Engineer: Which surface of the target does the binder cover?

Analyst: A patch of helices and neighboring loops on an NlpC/P60 domain-containing protein from Candidatus Vogelbacteria.

Engineer: The target sequence is: MAKIKTKKLKVKPLTLDTLLTVVEKSVGTKMFQTIYAEVDGQKKDITRAGDLSCAFFVSGVLSMFGLVDRLHSTVTGTVKALEIAGWKKTKNLEPGAVIVWGPSVDGSFTHDHLGFYLGAEEAVSNIWQKHVPGKHYYTFAKTGSGKYRPILAIYRHSKLK

The starting design, an 89-residue minibinder, is: MLSKEEKYEILEAMLEELEKEGLPRFGLAVVLLVLSDMESEDEVDDELIKIFAKVMKEQSKSGMKEIFEQILSSFSEELLEKVKKEAEQ

The predicted pose of the binder on its target:
């Protein structure tokens, strides 16, 4: 007896689960190290000028899911773009939230920083020494350490549930 | 445990649904996750390269071509070149 085989399956994209998996699998990846943009009519590598490109990582992942309009190179620009795209500030840390950190208490890291909360007090963000995303304790260090980084804001998007 | 054929059927159905929903950039995440489960370039056969080439064509429209190329090249430069060649057909 021959079976009729169909190649059309019904699938439903699970955006939160997929985003979290992408974030986790991004650990150690180099794909966010070099981003080219047109600046004043010229192609430039806008990641080499400076910092750890935490904004490229966050906006790069979120762009895949249509949760931000495009790639962004600064914390400030990314936060503005999050708000335009419907992300809301919250007091709650839930998986898939975007965290904005301030400088470390001891001043060894002097800029604001971006990353994703994974849950269970873990986060992923672009790390300074390796220039790739890394998984770490969600405040980097415990309260009382000089390496502690305060959370300035938490953003969540209603499509991530 | 899914067979290779079942995995490709699910992959194609997912990409088709994403196209219907106007989410072409989501295809980047799909390709990244497929590659993350692979241990060697030998696991990427001609059928999968055709699927990746379809995703590459969509990213030219979505403005995410460079990120897609970075995803492929982070796996191997040979993979990137194979997918680019297939997409030009």
């Amino acid at each position: 007896m021959a079976k009729i085989k169909t190649k059309k399956l019904k699938v439903k994209p699970l955006t939160l689960d997929t985003l979290l998996t992408v974030v986790e699998k991004s650990v150690g990846t180099k794909m966010f190290q070099t981003i080219y943009a047109e600046v004043d009519g010229q192609k430039k590598d806008i990641t080499r000028a400076g910092d750890l490109s935490c904004a490229f990582f966050v906006s790069g992942v979120l762009s895949m899911f249509g949760l931000v309009d495009r790639l962004h190179s600064t914390v400030t620009g990314t936060v503005k773009a999050l708000e335009i795209a419907g992300w809301k500030k919250t007091k709650n840390l839930e998986p898939g939230a975007v965290i904005v950190w301030g400088p470390s208490v001891d001043g060894s890291f002097t800029h604001d920083h971006l990353g994703f909360y994974l849950g269970a007090e873990e986060a992923v963000s672009n790390i300074w020494q390796k220039h790739v995303p890394g998984k770490h304790y969600y405040t980097f260090a415990k309260t009382g350490s000089g390496k502690y980084r305060p959370i300035l804001a938490i953003y969540r998007h209603s499509k991530l549930k | 445990m899914l067979s290779k054929e079942e995995k490709y059927e699910i992959l194609e159905a997912m990409l088709e649904e994403l196209e219907k929903e106007g989410l072409p950039r989501f295809g980047l995440a799909v390709v990244l996750l497929v590659l993350s489960d692979m241990e060697s370039e030998d696991e990427v056969d001609d059928e999968l390269i055709k699927i990746f080439a379809k995703v590459m064509k969509e990213q030219s429209k979505s403005g995410m071509k460079e990120i897609f190329e970075q995803i492929l090249s982070s796996f191997s430069e040979e993979l990137l070149e194979k997918v680019k060649k297939e997409a030009e057909q």

How are its mutants judged?

Analyst: Each is built on the best design so far, the incumbent, and compared with it. Every structure, and every gain, loss or tie, is computed rather than measured.

Engineer: Binder E16, in helix 1, has no steady target contact. Would E16→D make a stronger or weaker binder?

Analyst: Neither; predicted binding is comparable. The shorter aspartate keeps the charge and also finds no lasting partner. E16 stays.

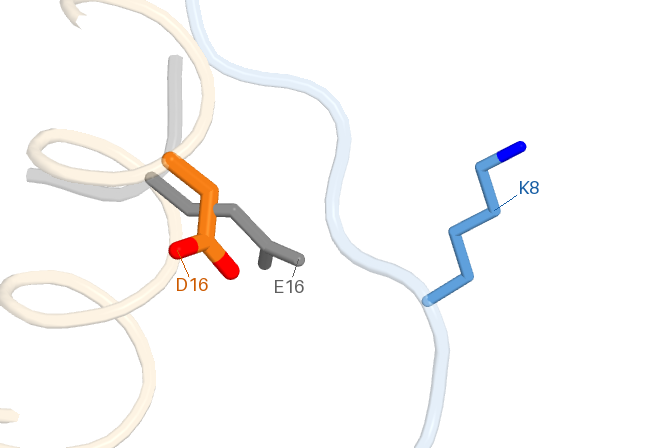
Binder E16→D near target K8, with the old side chain gray, the new one orange and target residues blue. Here and below, any dashes link polar atoms that lie close in one sampled model; the text counts only contacts that most of the models share.

Engineer: Binder S36, in helix 2, rests against target K25. Does S36→A enhance binding?

Analyst: No, it is essentially unaltered in the prediction. Alanine meets K25 too, so the hydroxyl seems dispensable. The incumbent keeps serine.

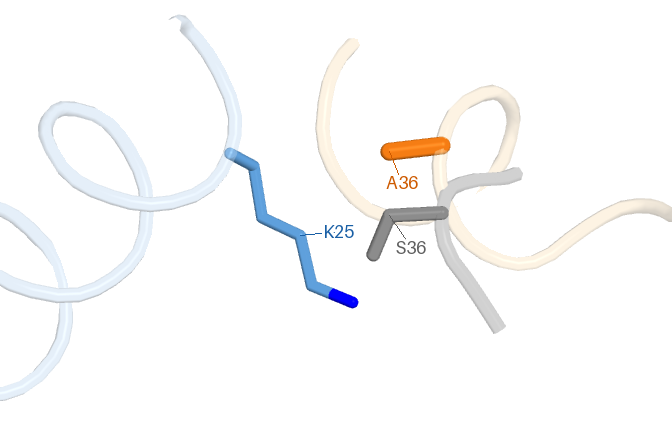
Binder S36→A beside target K25.

Engineer: Binder L28, in helix 2, lies against target M64. Does the L28→K mutant bind less or more avidly?

Analyst: Far less avidly, as modelled, and it is dropped. No reliable bound arrangement emerges. Lysine probably brings a charge where the methionine needs a nonpolar neighbor.

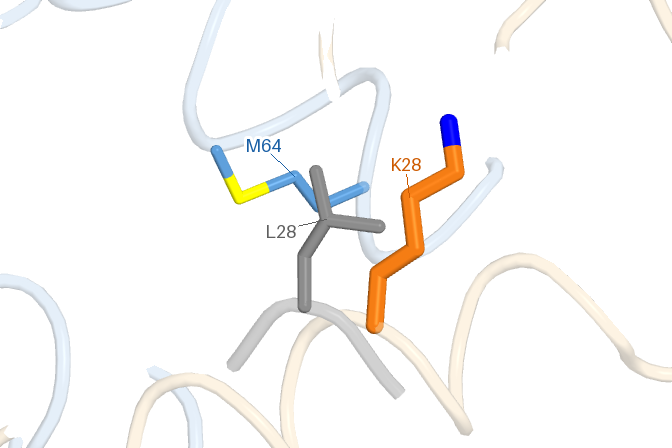
Binder L28→K beside target M64.

Engineer: Binder E5 has no steady target contact, while R25, in helix 2, touches target S63 and M64 and hydrogen-bonds to the backbone of D69. How does E5→Q/R25→M fare?

Analyst: It is predicted to fare worse, with no dependable placement, so neither is kept. Methionine cannot donate arginine's side-chain hydrogen bond, a plausible cause, though this mutant does not separate the replacements.

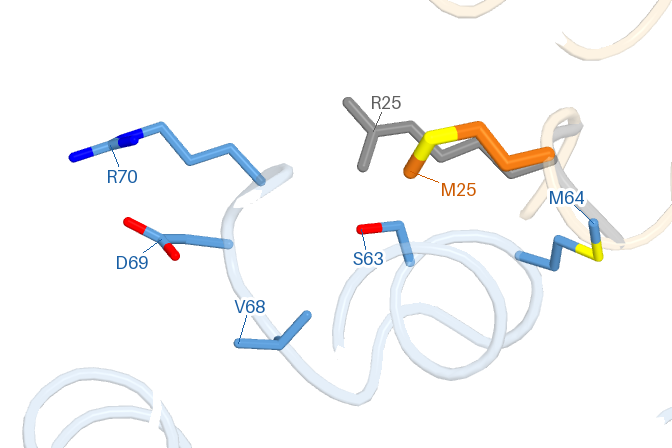
Binder R25→M with target S63, M64, V68, D69 and R70.

Engineer: In helix 2, binder F26 contacts target P13, T18 and F65 and shares a backbone hydrogen bond with M64. Binder L33 sits against target T21, V22 and K25. After F26→I/L33→G, does the binder attach better?

Analyst: No, it is expected to attach far less well, and both are discarded. Its position on the target is uncertain. Isoleucine removes a broad ring, and glycine removes a side chain while favoring a looser helix; either could be responsible.

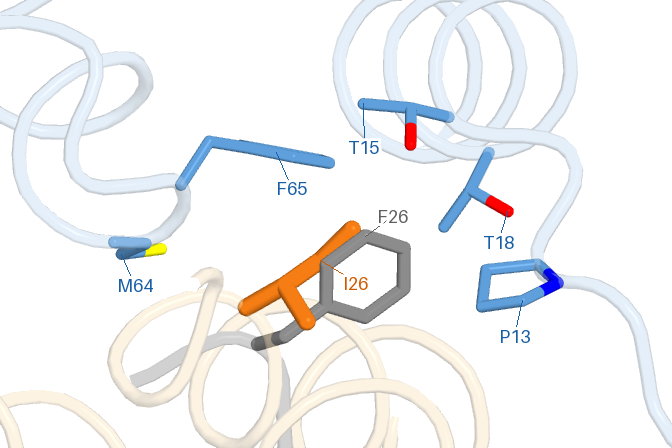
Binder F26→I with target P13, T15, T18, M64 and F65.

Engineer: Back to binder R25 and its bond to the target's D69 backbone. Is R25→L alone likely to reinforce the interaction?

Analyst: No, the prediction has it severely undermined, with no trustworthy complex. R25 stays. Both nonpolar substitutes appear in losing mutants, which suggests that this exposed target backbone needs a long hydrogen-bond donor.

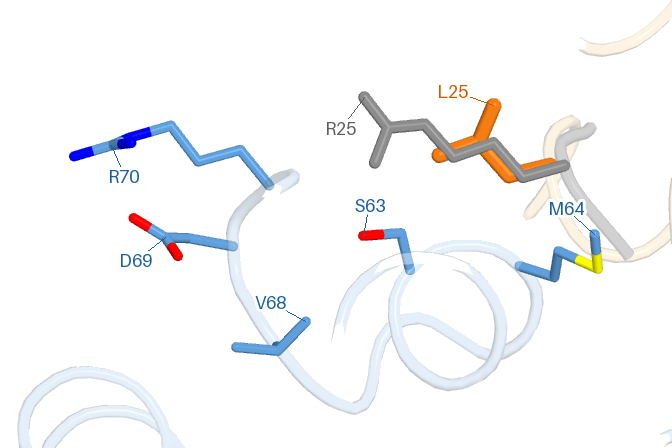
Binder R25→L with target S63, M64, V68, D69 and R70.

Engineer: Binder L32, in helix 2, touches target M31. So does binder Q70, in helix 4, which also hydrogen-bonds to the backbones of target M31 and T34. Would L32→F/Q70→K be stronger or weaker?

Analyst: Neither; computed binding is comparable, and the incumbent stands. The ring adds target V22 and K25, while lysine still touches M31 and bonds to T34 but loses the M31 bond. A gain and a loss may cancel, or both may matter little.

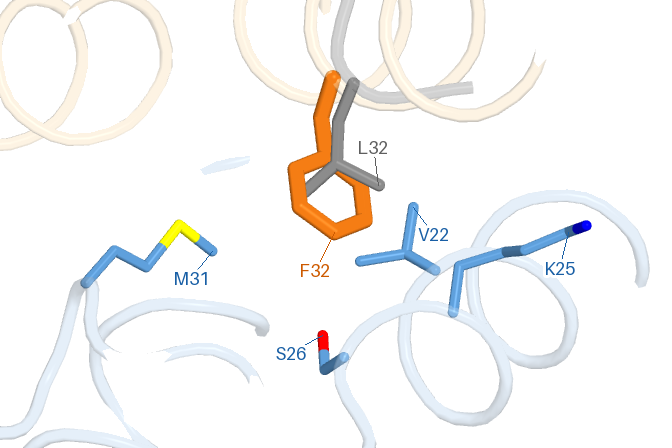
Binder L32→F with target V22, K25, S26 and M31.

Engineer: Does L33→Q, changing the binder leucine against target T21, V22 and K25, enhance binding?

Analyst: No, predicted binding is greatly diminished, with no clear docking position, so leucine remains. A polar amide probably suits this spot poorly: threonine's methyl group, valine and lysine's hydrocarbon stem can together make a greasy surface.

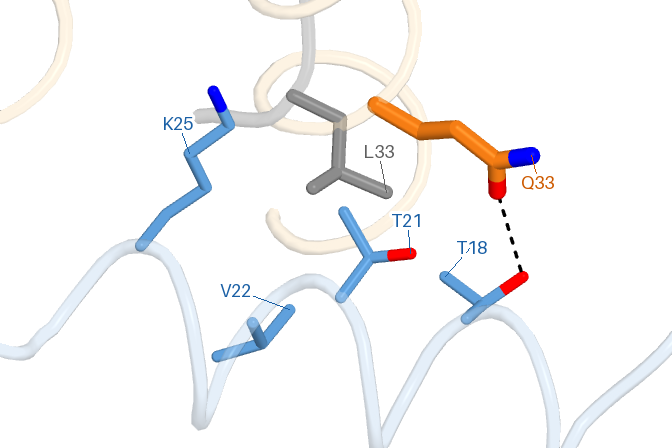
Binder L33→Q with target T18, T21, V22 and K25.

Engineer: Binder I67, in helix 4, contacts target L71. Does the I67→Y mutant bind less or more avidly?

Analyst: Far more avidly, by prediction, and it becomes the incumbent. Tyrosine keeps target L71 and reaches F56, G60 and M64. Binder Q70 also gains contact with target I35, and binder S74 with target M31. The large ring apparently fills space that isoleucine leaves empty.

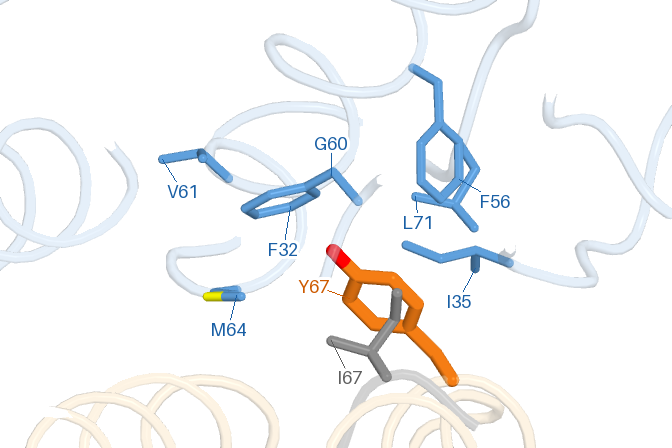
Binder I67→Y amid target residues including F56, G60, M64 and L71.

Engineer: With Y67 in place, how does L33→Y fare, replacing the binder leucine that meets target T21, V22 and K25?

Analyst: It fares far worse in the prediction and is set aside. There is no credible bound structure to inspect, but tyrosine may be too bulky here, or its hydroxyl too polar.

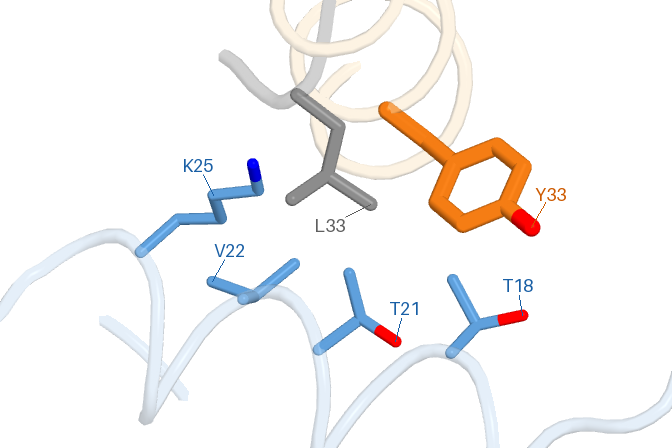
Binder L33→Y with target T18, T21, V22 and K25.

Engineer: At that same leucine, facing the same target residues, does the binder attach better after L33→N?

Analyst: No, it is modelled as attaching far less well, again without a settled placement. L33 is retained. Asparagine is close to leucine in size but polar; taken together, the replacements here suggest a need for both moderate size and nonpolar character.

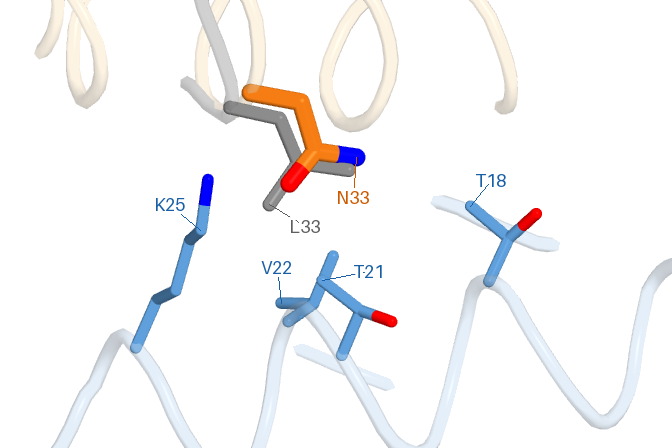
Binder L33→N with target T18, T21, V22 and K25.

Engineer: Binder I71, in helix 4, only grazes target M31 and M64. Is I71→V likely to reinforce the interaction?

Analyst: No, it is predicted to undermine it badly, so isoleucine stays. Valine still brushes M31 but no longer reaches M64. So small a contact change does not explain so large a loss.

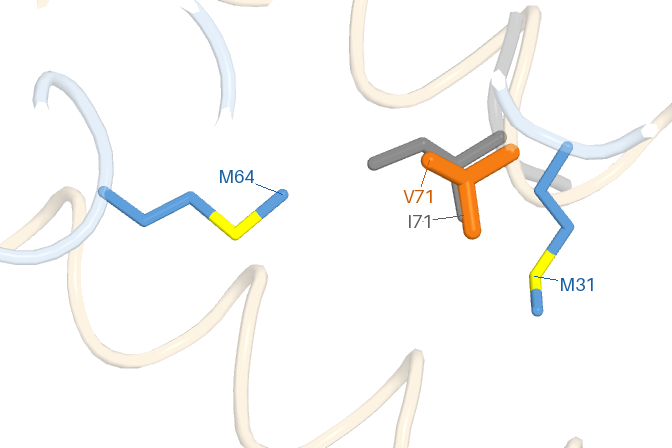
Binder I71→V with target M31 and M64.

Engineer: Binder L28 leans on target M64. Would L28→M give a stronger or weaker binder?

Analyst: Stronger, as computed, and M28 joins Y67 in the incumbent. Its partner is still M64. Methionine is flexible and, unlike lysine, uncharged, so it may fit that side chain more closely, though the contacts alone do not show why.

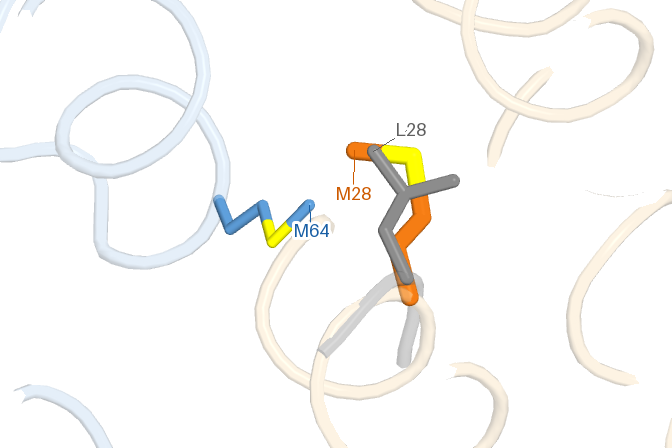
Binder L28→M beside target M64.

Engineer: Binder M14, in helix 1, lies on target V11 and P13, and binder Q70 now just skims target T34, I35 and Y36. Does M14→L/Q70→K enhance binding?

Analyst: No, expected binding is diminished, and neither is carried forward. Leucine keeps the same partners and lysine hydrogen-bonds to the T34 backbone, but binder E17 loses target P13. Helix 1 may shift, although the blame cannot be assigned to either replacement.

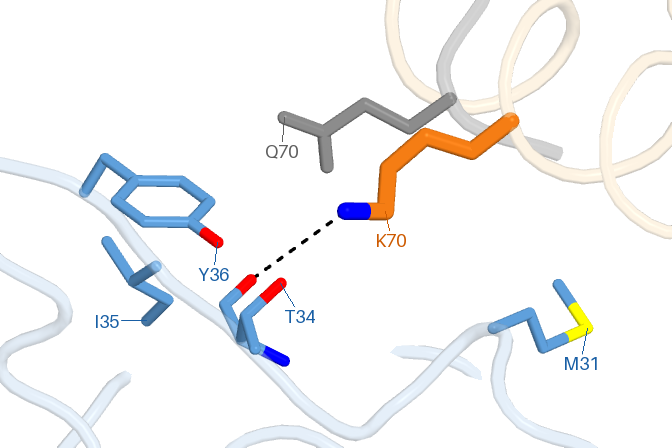
Binder Q70→K with target M31, T34, I35 and Y36.

Engineer: Binder E9, in helix 1, makes glancing contact with target L9, and binder L32 rests on target M31. Does E9→D/L32→F bind less or more avidly?

Analyst: More avidly, in the prediction, so both enter the incumbent. Aspartate brushes target K5 and L9, while phenylalanine spans V22, K25 and M31. Binder R25 trades its packing against target S63 for hydrogen bonds to the S63 and V68 backbones, and binder E17 loses target P13. The ring's wider coverage may help, but L32→F never appears alone, and its earlier pairing is a tie.

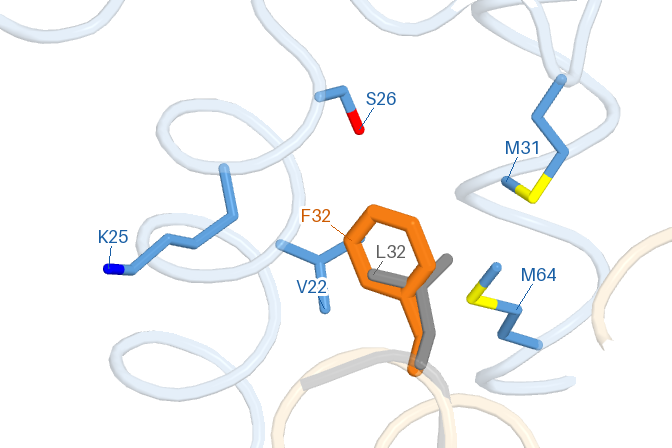
Binder L32→F with target V22, K25, S26, M31 and M64.

Engineer: Binder F26 now contacts target P13, T15, T18 and F65, with its backbone bonded to that of M64. How does F26→M fare?

Analyst: About equally, as modelled, so F26 stays. Methionine keeps T18, F65 and the backbone bond but gives up P13 and T15. Binder E16 gains a salt bridge to target K8, and binder E17 regains P13, which may offset the lost ring.

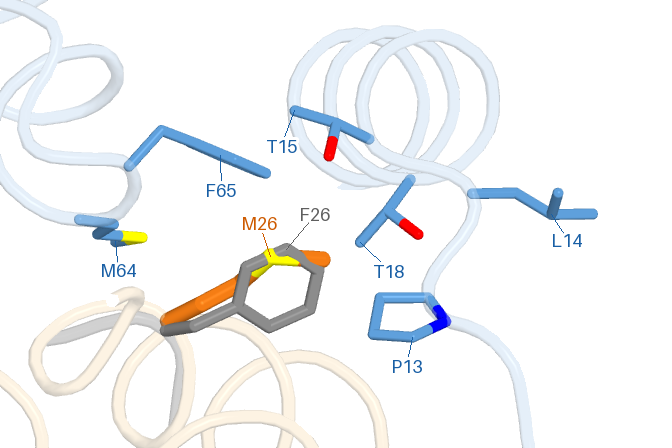
Binder F26→M with target P13, T15, T18, M64 and F65.

Engineer: Binder I10, in helix 1, scarcely reaches target L9. After I10→M, does the binder attach better?

Analyst: No, predicted attachment is about as before, and I10 remains. Methionine makes fuller contact with L9, but that loop contact seems to add little.

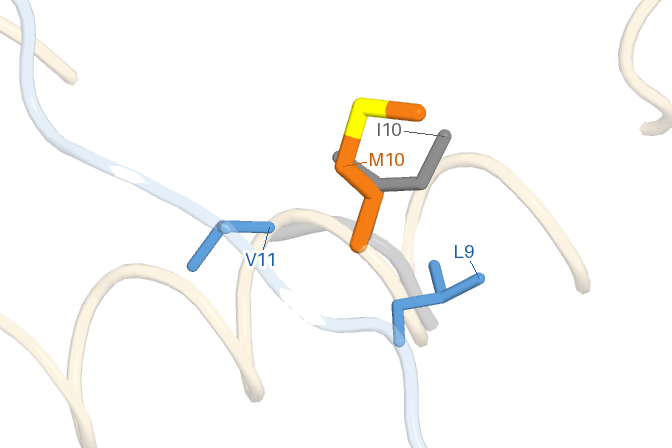
Binder I10→M with target L9 and V11.

Engineer: Which design is best overall?

Analyst: The one carrying E9→D/L28→M/L32→F/I67→Y. It is predicted to bind far better than the start, with a confidently modelled interface. Its sequence is: MLSKEEKYDILEAMLEELEKEGLPRFGMAVVFLVLSDMESEDEVDDELIKIFAKVMKEQSKSGMKEYFEQILSSFSEELLEKVKKEAEQ

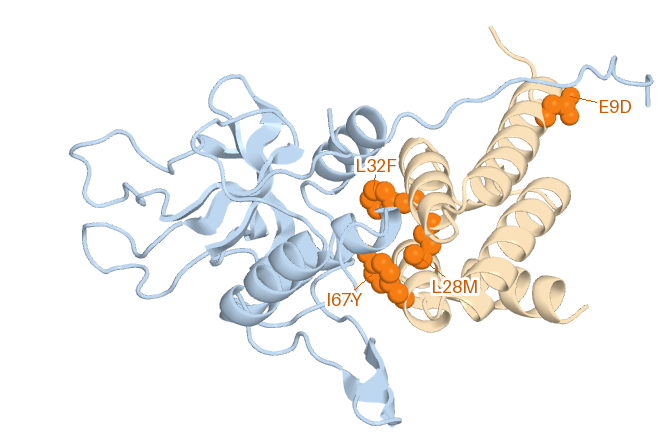
The final complex, with the target pale blue, the binder pale orange and side chains that differ from the start as orange spheres.

Engineer: What does this target want from a binder?

Analyst: The predictions favor nonpolar side chains from binder helices 2 and 4 covering target V22, M31, M64 and F65, with helix 1 lying along the loop at target V11 and P13. On the binder, that means tyrosine at 67, methionine at 28, leucine at 33 and isoleucine at 71. Position 26 accepts phenylalanine or methionine, and phenylalanine at 32 is favored in company with aspartate at 9. Arginine at 25 supplies hydrogen bonds to the target backbone, while the modest replacements at 10, 16 and 36 make little difference.

They disfavor lysine at 28, nonpolar substitutes for R25, shortening I71, polar or bulky residues at 33, and the pairs F26→I/L33→G and M14→L/Q70→K. Added bulk appears to pay only where there is room for it: tyrosine brings a large predicted gain at binder position 67 and a large predicted loss at 33.